The target is an SRPBCC domain-containing protein from Ornithinimicrobiaceae, and the sequence used may cover just one domain of it. Its binding site is a tryptophan-rich patch assembled from helices, strands and loops, with polar and acidic residues alongside. The starting binder is an 85-residue minibinder.

Target sequence: MPVAAPPGGPIVTTNHTPVDDFTELVVHQQVAAPIADVWAAWTTVEGLVRWWWPHWPDTIYEMEAISGGRWSARSEEGQTGVEGEVVSVDEPHVLELTWRWDSEDSEDAVRVELAEIDGGTSVTVRHRTPSSGQDDYRQGWEFVLGNLQAALEAEAGAEAAT

Starting binder: MSEIVLLREFIKDRASEALKAKVREAEELGFDLFYDEEEERLEIYYKGELVKSMVLKEEIVPNLAFIEPFSGINLKRLKRRLEAQ

Predicted complex (target, then binder):
């Protein structure tokens, strides 16, 4: 490693900003439910309403799960909304979306990947966002994916008992 | 008792260390966060102006960190936008 710059050289503290590029957050969740049920939870309005924003039950959802389709979630109680385009769909494994908050100019990319595993389904969310704020997205995804797990595992338990 | 309180005080004895840390971070960024207990509403101010207001039921407040991607709150991005004006 080179020694510190000599006096009068560039000041290291002025040459760095890590937030100019996109970064990718990856979050994993396992769900003890069939992949088809997990897929439907992501790709239908009836599915989304159970887990996405349960704390704002007034939320109106759109989900047209085909390439070029639209998706959105918008709540007057939360005074917030998000929308985007469905970029690609490879049922039941991949859903790719764009993602833009109503209050923001930037557009994010989100890729949802599902895979069968022993005892259920593995959910992986890859969220590409401008690098500032990416750690906060992790906490948000972990919260809502926990809701997804809870909703679907209750359904799988009921289905297995029939 | 006041119906509108600092969020920091509302969660003092009720919230995880993770949520308390996010509230401190928001305050360090320059936001003032208030919780209206009667309306069950979180209100966020920046330099004296209301910049965000949302219904947030009391029973879920202590168990949530800020859910920025899903609540529309991204305080770092909001600060940047507000300061660019």
């Amino acid at each position: 490693m080179p020694v510190a710059a000599p006096p009068g050289g560039p000041i290291v503290t002025t040459n760095h900003t890590p937030v100019d590029d996109f970064t990718e957050l990856v979050v994993h969740q396992q769900v003890a439910a069939p992949i088809a049920d997990v897929w439907a939870a992501w790709t239908t309005v009836e599915g989304l309403v159970r887990w996405w924003w349960p704390h704002w039950p007034d939320t109106i959802y759109e989900m047209e799960a085909i390439s070029g389709g639209r998706w959105s979630a918008r709540s007057e109680e939360g005074q917030t909304g998000v929308e985007g385009e469905v970029v690609s769909v490879d049922e039941p494994h991949v859903l790719e979306l764009t993602w833009r908050w109503d209050s923001e100019d930037s557009e994010d990319a989100v890729r949802v990947e599902l895979a069968e595993i022993d005892g259920g389904t593995s959910v992986t969310v890859r969220h590409r966002t401008p690098s500032s704020g990416q750690d906060d997205y992790r906490q948000g995804w972990e919260f809502v994916l926990g809701n997804l797990q809870a909703a679907l595992e209750a359904e799988a338990g009921a289905e297995a008992a029939t | 008792m006041s119906e509108i309180v600092l969020l920091r005080e509302f969660i003092k004895d009720r919230a995880s260390e993770a949520l308390k840390a996010k509230v401190r971070e928001a305050e360090e960024l320059g936001f003032d966060l208030f919780y209206d207990e009667e309306e069950e509403r979180l209100e966020i101010y920046y330099k004296g102006e209301l910049v965000k207001s949302m219904v947030l039921k009391e029973e879920i407040v202590p168990n949530l960190a800020f859910i920025e991607p899903f609540s529309g709150i991204n305080l770092k991005r909001l600060k940047r936008r507000l300061e660019a004006q």

All structures and binding effects described here are computed predictions, not experimental measurements.

In the starting model, a binder loop places Phe70 against target Trp52, Trp53, Trp99, Gly140, Trp141 and Val144. Binder strand 4 adds a second foothold, where Val55 pairs its backbone with that of target Glu77. Each trial modifies the working design, meaning the best so far, and is compared with it.

## Trial 1: K22P+P69N

The predicted outcome of K22P+P69N is a complex of about the same stability, so the working design stays. Binder Lys22 gives up its salt bridge to target Asp136. Where Pro69 rested against target Trp101, Asp136 and Tyr137, Asn69 hydrogen-bonds to the backbone of the latter two, and binder Phe66 now meets target His55. The gains may offset the losses.

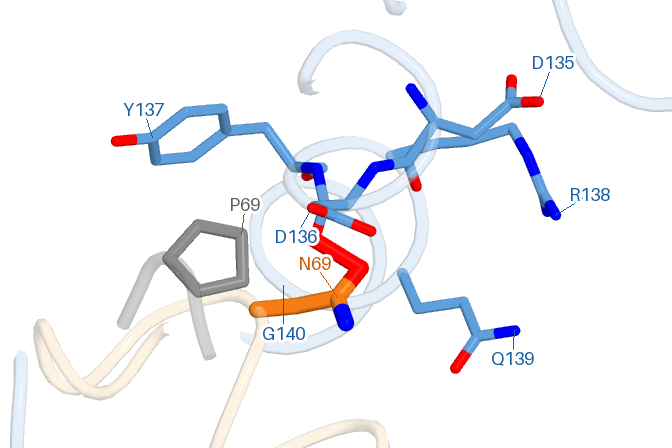
P69N near target Asp136 and Tyr137, with the old side chain in gray, the new one in orange and target residues in blue. In every panel, a dashed line is a polar contact in that particular model; the text follows the consensus of the predictions, so the two can differ.

## Trial 2: E68D+F70Y

E68D+F70Y makes little difference to predicted binding and is not kept. Binder Glu68 sat near the like charge of target Asp136, whereas the shorter Asp68 has no lasting partner. Tyr70 leaves the tryptophan cluster for target Tyr137, and binder Ser71 loses target Trp56 and Thr80. Reduced repulsion might compensate for the lost packing, but the two effects are not separated.

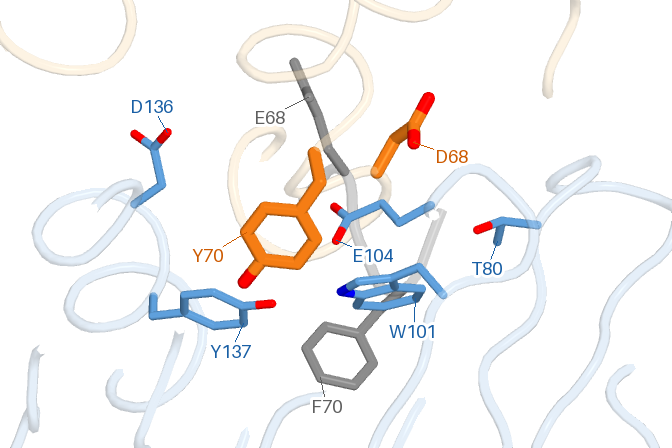
E68D+F70Y with target Thr80, Trp101, Glu104, Asp136 and Tyr137.

## Trial 3: E68R

E68R appears largely inconsequential for modelled binding and is set aside. The like-charge pairing with target Asp136 disappears, and Arg68 lies against target Trp101 and Tyr137, hydrogen-bonding to the latter. The binder shifts, its Arg77 gaining a salt bridge to target Asp105 while its Ser71 loses target Trp56 and Thr80. Better local chemistry seems to be paid for elsewhere.

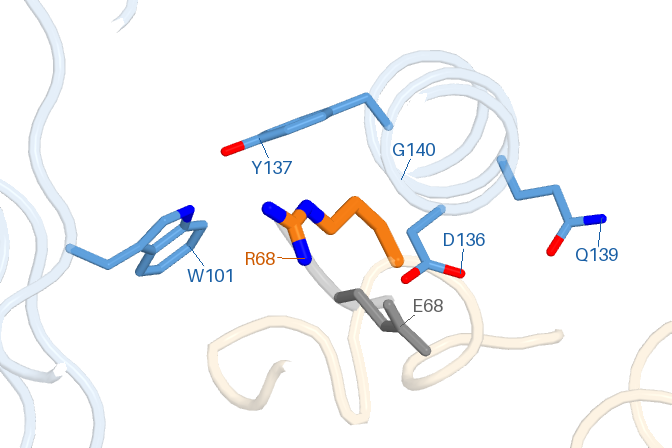
E68R with target Trp101, Asp136 and Tyr137.

## Trial 4: S53K+R77M

The expectation is that S53K+R77M leaves binding roughly unchanged, and the pair is not adopted. Binder position 53 only grazes target Gln79 as either serine or lysine. Met77 drops the contact that arginine made with target Glu104, but binder Asn74 forms a hydrogen bond to that glutamate and may stand in for it.

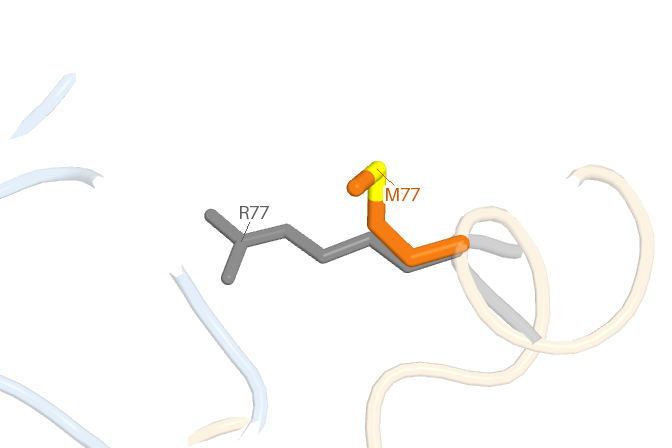
R77M, with no target residue near enough to be drawn.

## Trial 5: I67V

The computed outcome of I67V is a similarly stable complex, so isoleucine stays. The smaller valine touches target Gln139 and Gly140 in place of Phe143, and binder Ser71 again loses target Trp56 and Thr80. The loop seems able to rearrange at little net cost.

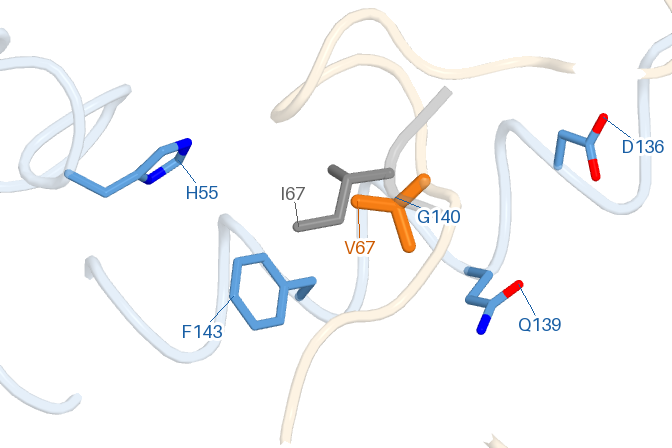
I67V with target Gln139, Gly140 and Phe143.

## Trial 6: K52E+P69K

K52E+P69K makes predicted binding weaker and is rejected. Binder Lys52 lightly touched target Gly78, Gln79 and Thr80, while Pro69 lay against target Trp101, Asp136 and Tyr137. The variant cannot be placed reliably, so its contacts are unknown. Either the charge reversal on the strand or the loss of the loop's rigid proline could be responsible.

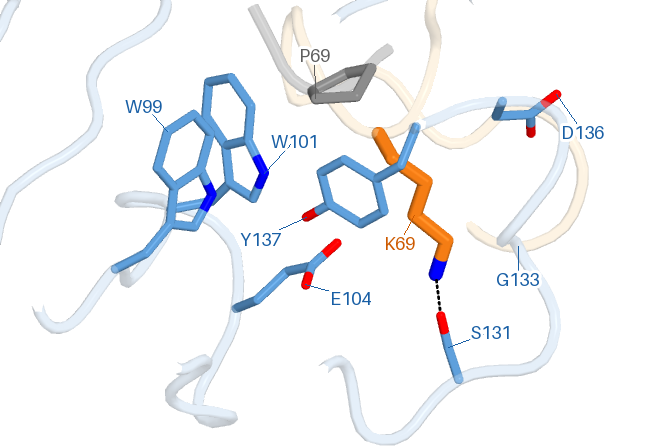
P69K with target Trp101, Asp136 and Tyr137.

## Trial 7: R77K+R80Y

R77K+R80Y appears about neutral for computed binding and is not carried forward. Lys77 retains the positive charge and forms a salt bridge with target Glu104, which arginine simply lay against. Binder position 80 has no consistent target contact before or after, and binder Ser71 loses its packing with target Trp56.

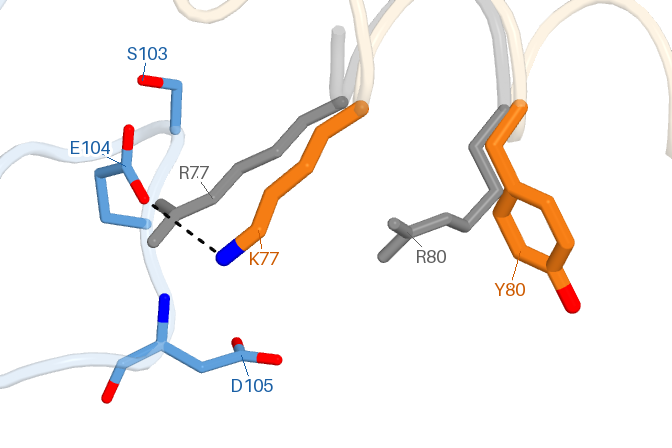
R77K+R80Y with target Ser103, Glu104 and Asp105.

## Trial 8: K52N+R77L

K52N+R77L is expected to weaken binding and is discarded. It replaces the binder lysine near target Gln79 and the arginine against target Glu104, and no dependable binding arrangement emerges. Removing positive charge may be costly beside an acidic surface. Since uncharged methionine was tolerated at binder position 77, suspicion leans toward position 52, though neither mutation is isolated.

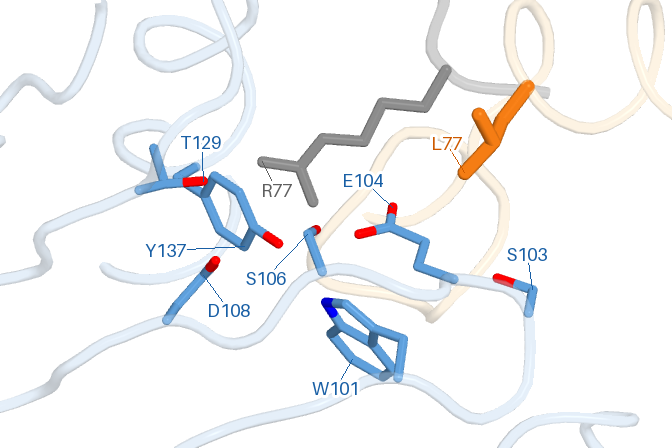
R77L with target Trp101, Ser103 and Glu104.

## Trial 9: V55E

The predicted outcome of V55E is a greatly destabilized complex, so valine stays. Binder Val55 packed against target Glu77 and used its backbone to hydrogen-bond with Trp56 and the Glu77 backbone. With glutamate, the model finds no convincing placement. Glutamate favors strands less than valine and would bring negative charge beside target Glu77, both plausible ways to disrupt this pairing.

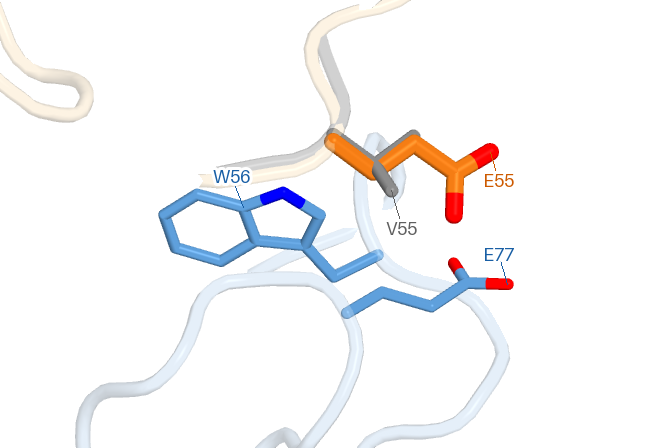
V55E laid onto the working design's pose, with target Trp56 and Glu77.

## Trial 10: V55P

V55P makes modelled binding weaker and is also rejected. The binder's placement is again uncertain. Proline has no backbone amide hydrogen and distorts strands, so it probably cannot maintain valine's bonds to target Trp56 and Glu77. Both replacements suggest that this position needs regular strand geometry.

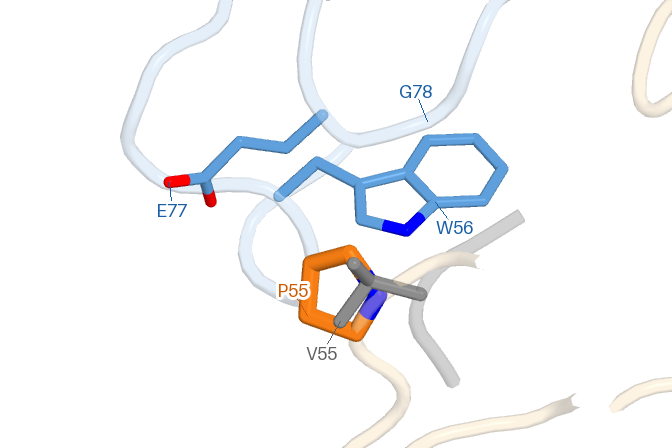
V55P with target Trp56, Glu77 and Gly78.

## Trial 11: R77Y

R77Y appears to matter little for predicted binding, and arginine remains. Tyr77 preserves the packing against target Glu104 and adds a hydrogen bond to target Asp105. Isolated here, the mutation suggests that binder position 77 does not require a positive charge, despite its acidic neighbors.

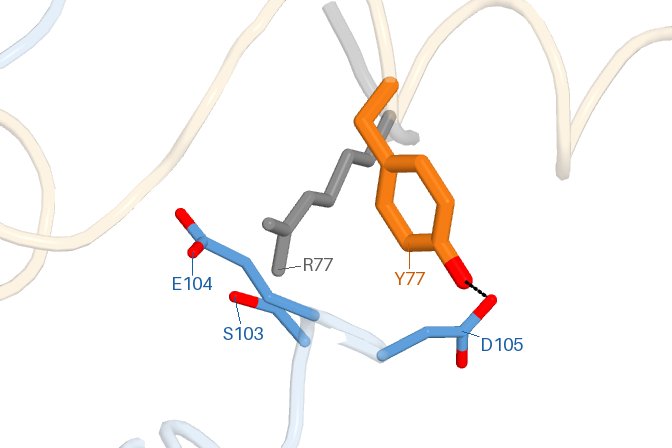
R77Y with target Ser103, Glu104 and Asp105.

## Trial 12: K52L+F70W

The expectation is that K52L+F70W weakens binding, so it is dropped. Binder Lys52 bordered target Gln79 and Phe70 occupied the tryptophan cluster, but the variant yields no trustworthy contacts to compare. Tryptophan may be too bulky for the space phenylalanine fills. However, the earlier pairs that replaced Lys52 also fared worse, so F70W cannot be singled out.

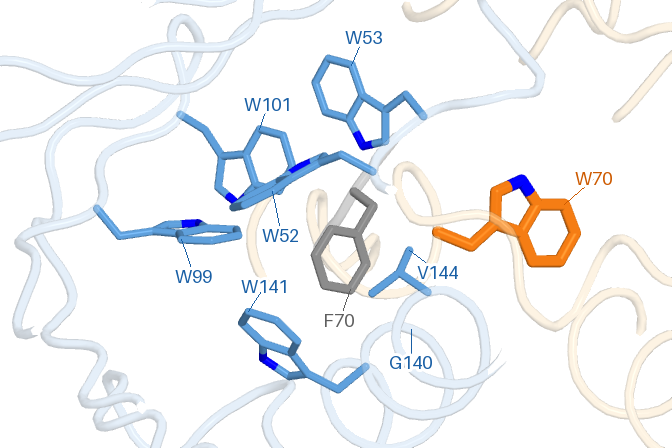
F70W laid onto the working design's pose, with target Trp52, Trp53, Trp99, Trp101 and Trp141.

## Trial 13: A65T+R80N

The modelled outcome of A65T+R80N is essentially unchanged stability, and neither mutation is kept. Thr65 just brushes target Gln139, as alanine did, and binder position 80 still has no regular partner. Neither side chain seems engaged enough in this pose to matter.

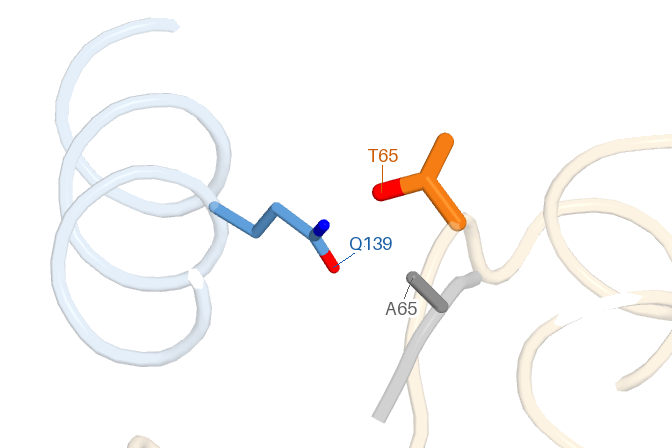
A65T with target Gln139.

## Trial 14: N63R+F66K

N63R+F66K makes predicted binding much stronger, and the variant becomes the working design. Binder Asn63 had no stable contact, whereas Arg63 lies along target Phe143 and hydrogen-bonds to its backbone and to target Asn147. Binder Phe66 only skimmed target Gln139, whereas Lys66 packs against target Asp136 and bonds to its backbone.

The pose also shifts. Binder Val55 gains packing with target Trp56, Pro69 leaves target Tyr137 and gains His55 and Trp56, and binder Arg81 loses its bond to the target Ser103 backbone. Long side chains tipped with hydrogen-bond donors probably suit this helical stretch because they can both lie on it and reach its carbonyls. The credit belongs to the pair, as neither mutation is tried alone.

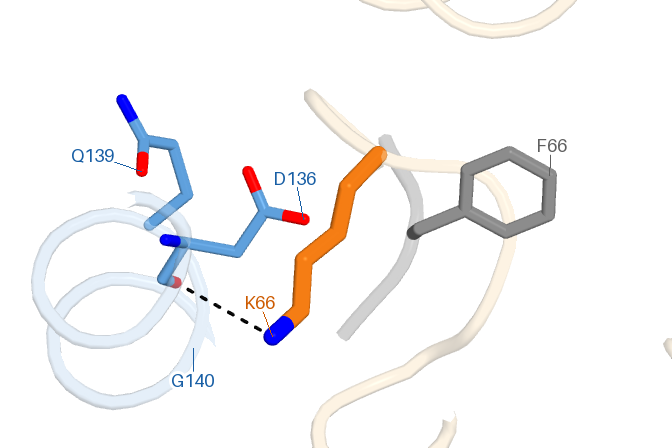
F66K with target Asp136, Gln139 and Gly140.

## Trial 15: K52H

K52H appears beneficial to computed binding and joins N63R+F66K in the working design. In the shifted pose, binder Lys52 hydrogen-bonded to the backbone of target Gln79. His52 packs against that residue instead, and binder Met54 gains packing with target Trp56. The flat, polar ring may seat strand 4 better than the flexible lysine does.

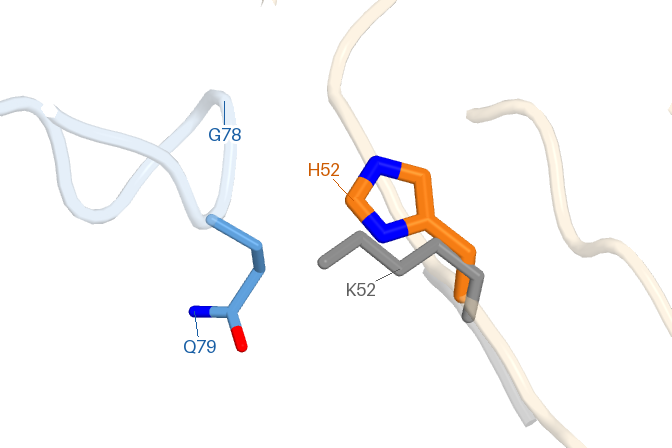
K52H with target Gly78 and Gln79.

## Trial 16: H52S

H52S is expected to weaken binding sharply, so histidine stays. Ser52 trades the packing against target Gln79 for contact with target Gly78 and a hydrogen bond to its backbone, and the binder adopts a different pose. Serine may be too small to hold the strand in place, a loss the new bond does not appear to repay.

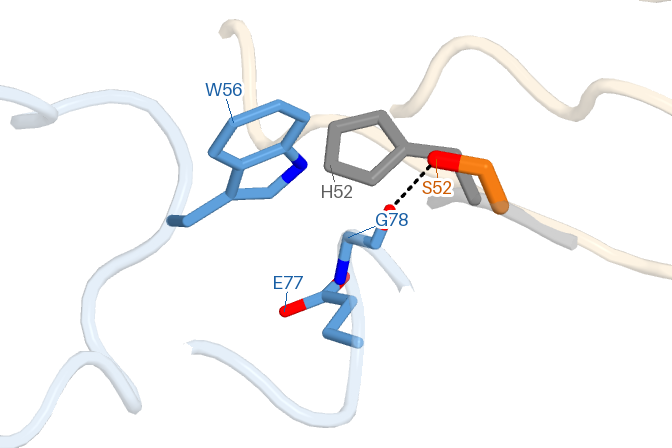
H52S with target Trp56, Glu77 and Gly78.

## Trial 17: S53T+I67F

The predicted outcome of S53T+I67F is a complex about as stable as before, and the working design stands. Binder position 53 remains at the fringe, near target Gly78 and Gln79, and position 67 has no persistent contact in this pose with either side chain. Binder Lys57 gains a hydrogen bond to the target His55 backbone while Met54 loses target Trp56, possibly an even trade.

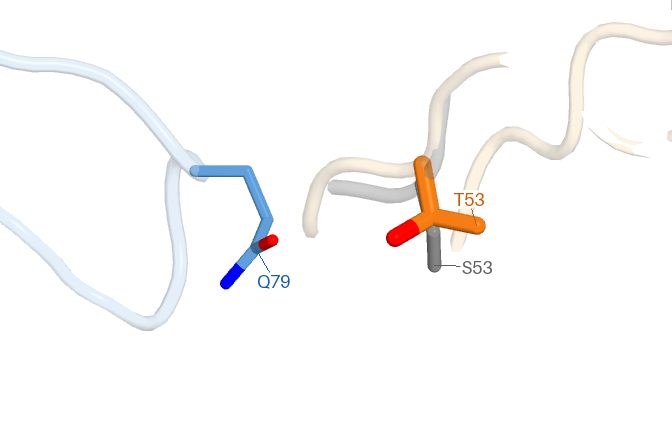
S53T with target Gln79.

## Trial 18: A65L

A65L makes modelled binding much weaker and is rejected. Leucine touches target Gln139 just as alanine did, but binder Arg63 loses its hydrogen bonds to target Phe143 and Asn147, and binder Val55 loses its packing with target Trp56. The larger side chain may push the binder out of alignment. Threonine was tolerated here, but it is smaller and was tried in the earlier pose, where this position hardly met the target.

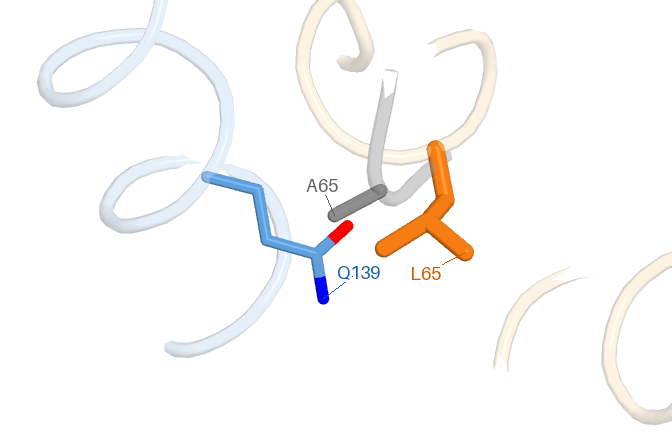
A65L with target Gln139.

## The final design

The best design overall carries K52H+N63R+F66K. It is predicted to bind far better than the starting binder, and its interface is modelled with confidence.

Final binder: MSEIVLLREFIKDRASEALKAKVREAEELGFDLFYDEEEERLEIYYKGELVHSMVLKEEIVPRLAKIEPFSGINLKRLKRRLEAQ

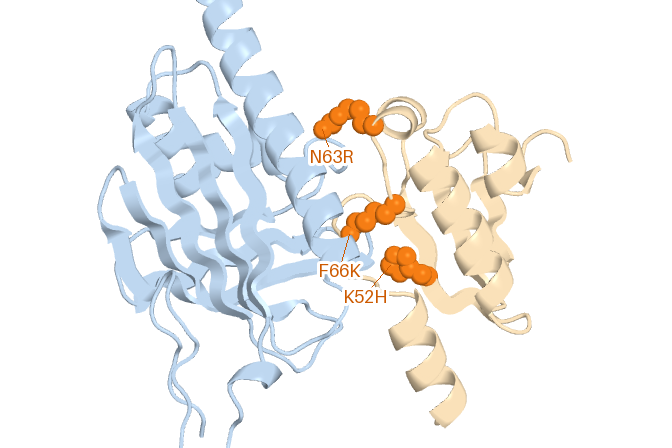
The final complex, with the target in pale blue, the binder in pale orange and the side chains of K52H+N63R+F66K as orange spheres.

## What this target wants from a binder

The predictions favor a hydrophobic center, with binder Phe70 among the target's tryptophans, Pro69 against target His55, Trp56 and Phe143, and Ser71 bonded through its backbone to target Thr80. Phenylalanine is the best-supported choice at position 70: in paired mutations, tyrosine leaves the cluster at no net cost, and tryptophan accompanies a decline.

On binder strand 4, they favor a strand-forming valine at 55 to pair with target Glu77, and histidine at 52 against target Gln79, with Met54 packing between them. Facing target Asp136, Phe143 and Asn147, they favor the long, basic hydrogen-bond donors Arg63 and Lys66 together, with a small alanine at binder position 65.

The predictions argue against glutamate or proline at binder position 55, serine at 52 and a residue as bulky as leucine at 65. Glutamate, asparagine and leucine at 52, lysine at 69 and leucine at 77 are also suspect, though tested only in pairs. None of the changes tried at binder positions 53, 67, 68, 77 and 80 brings a predicted gain, even where it adds a hydrogen bond or salt bridge.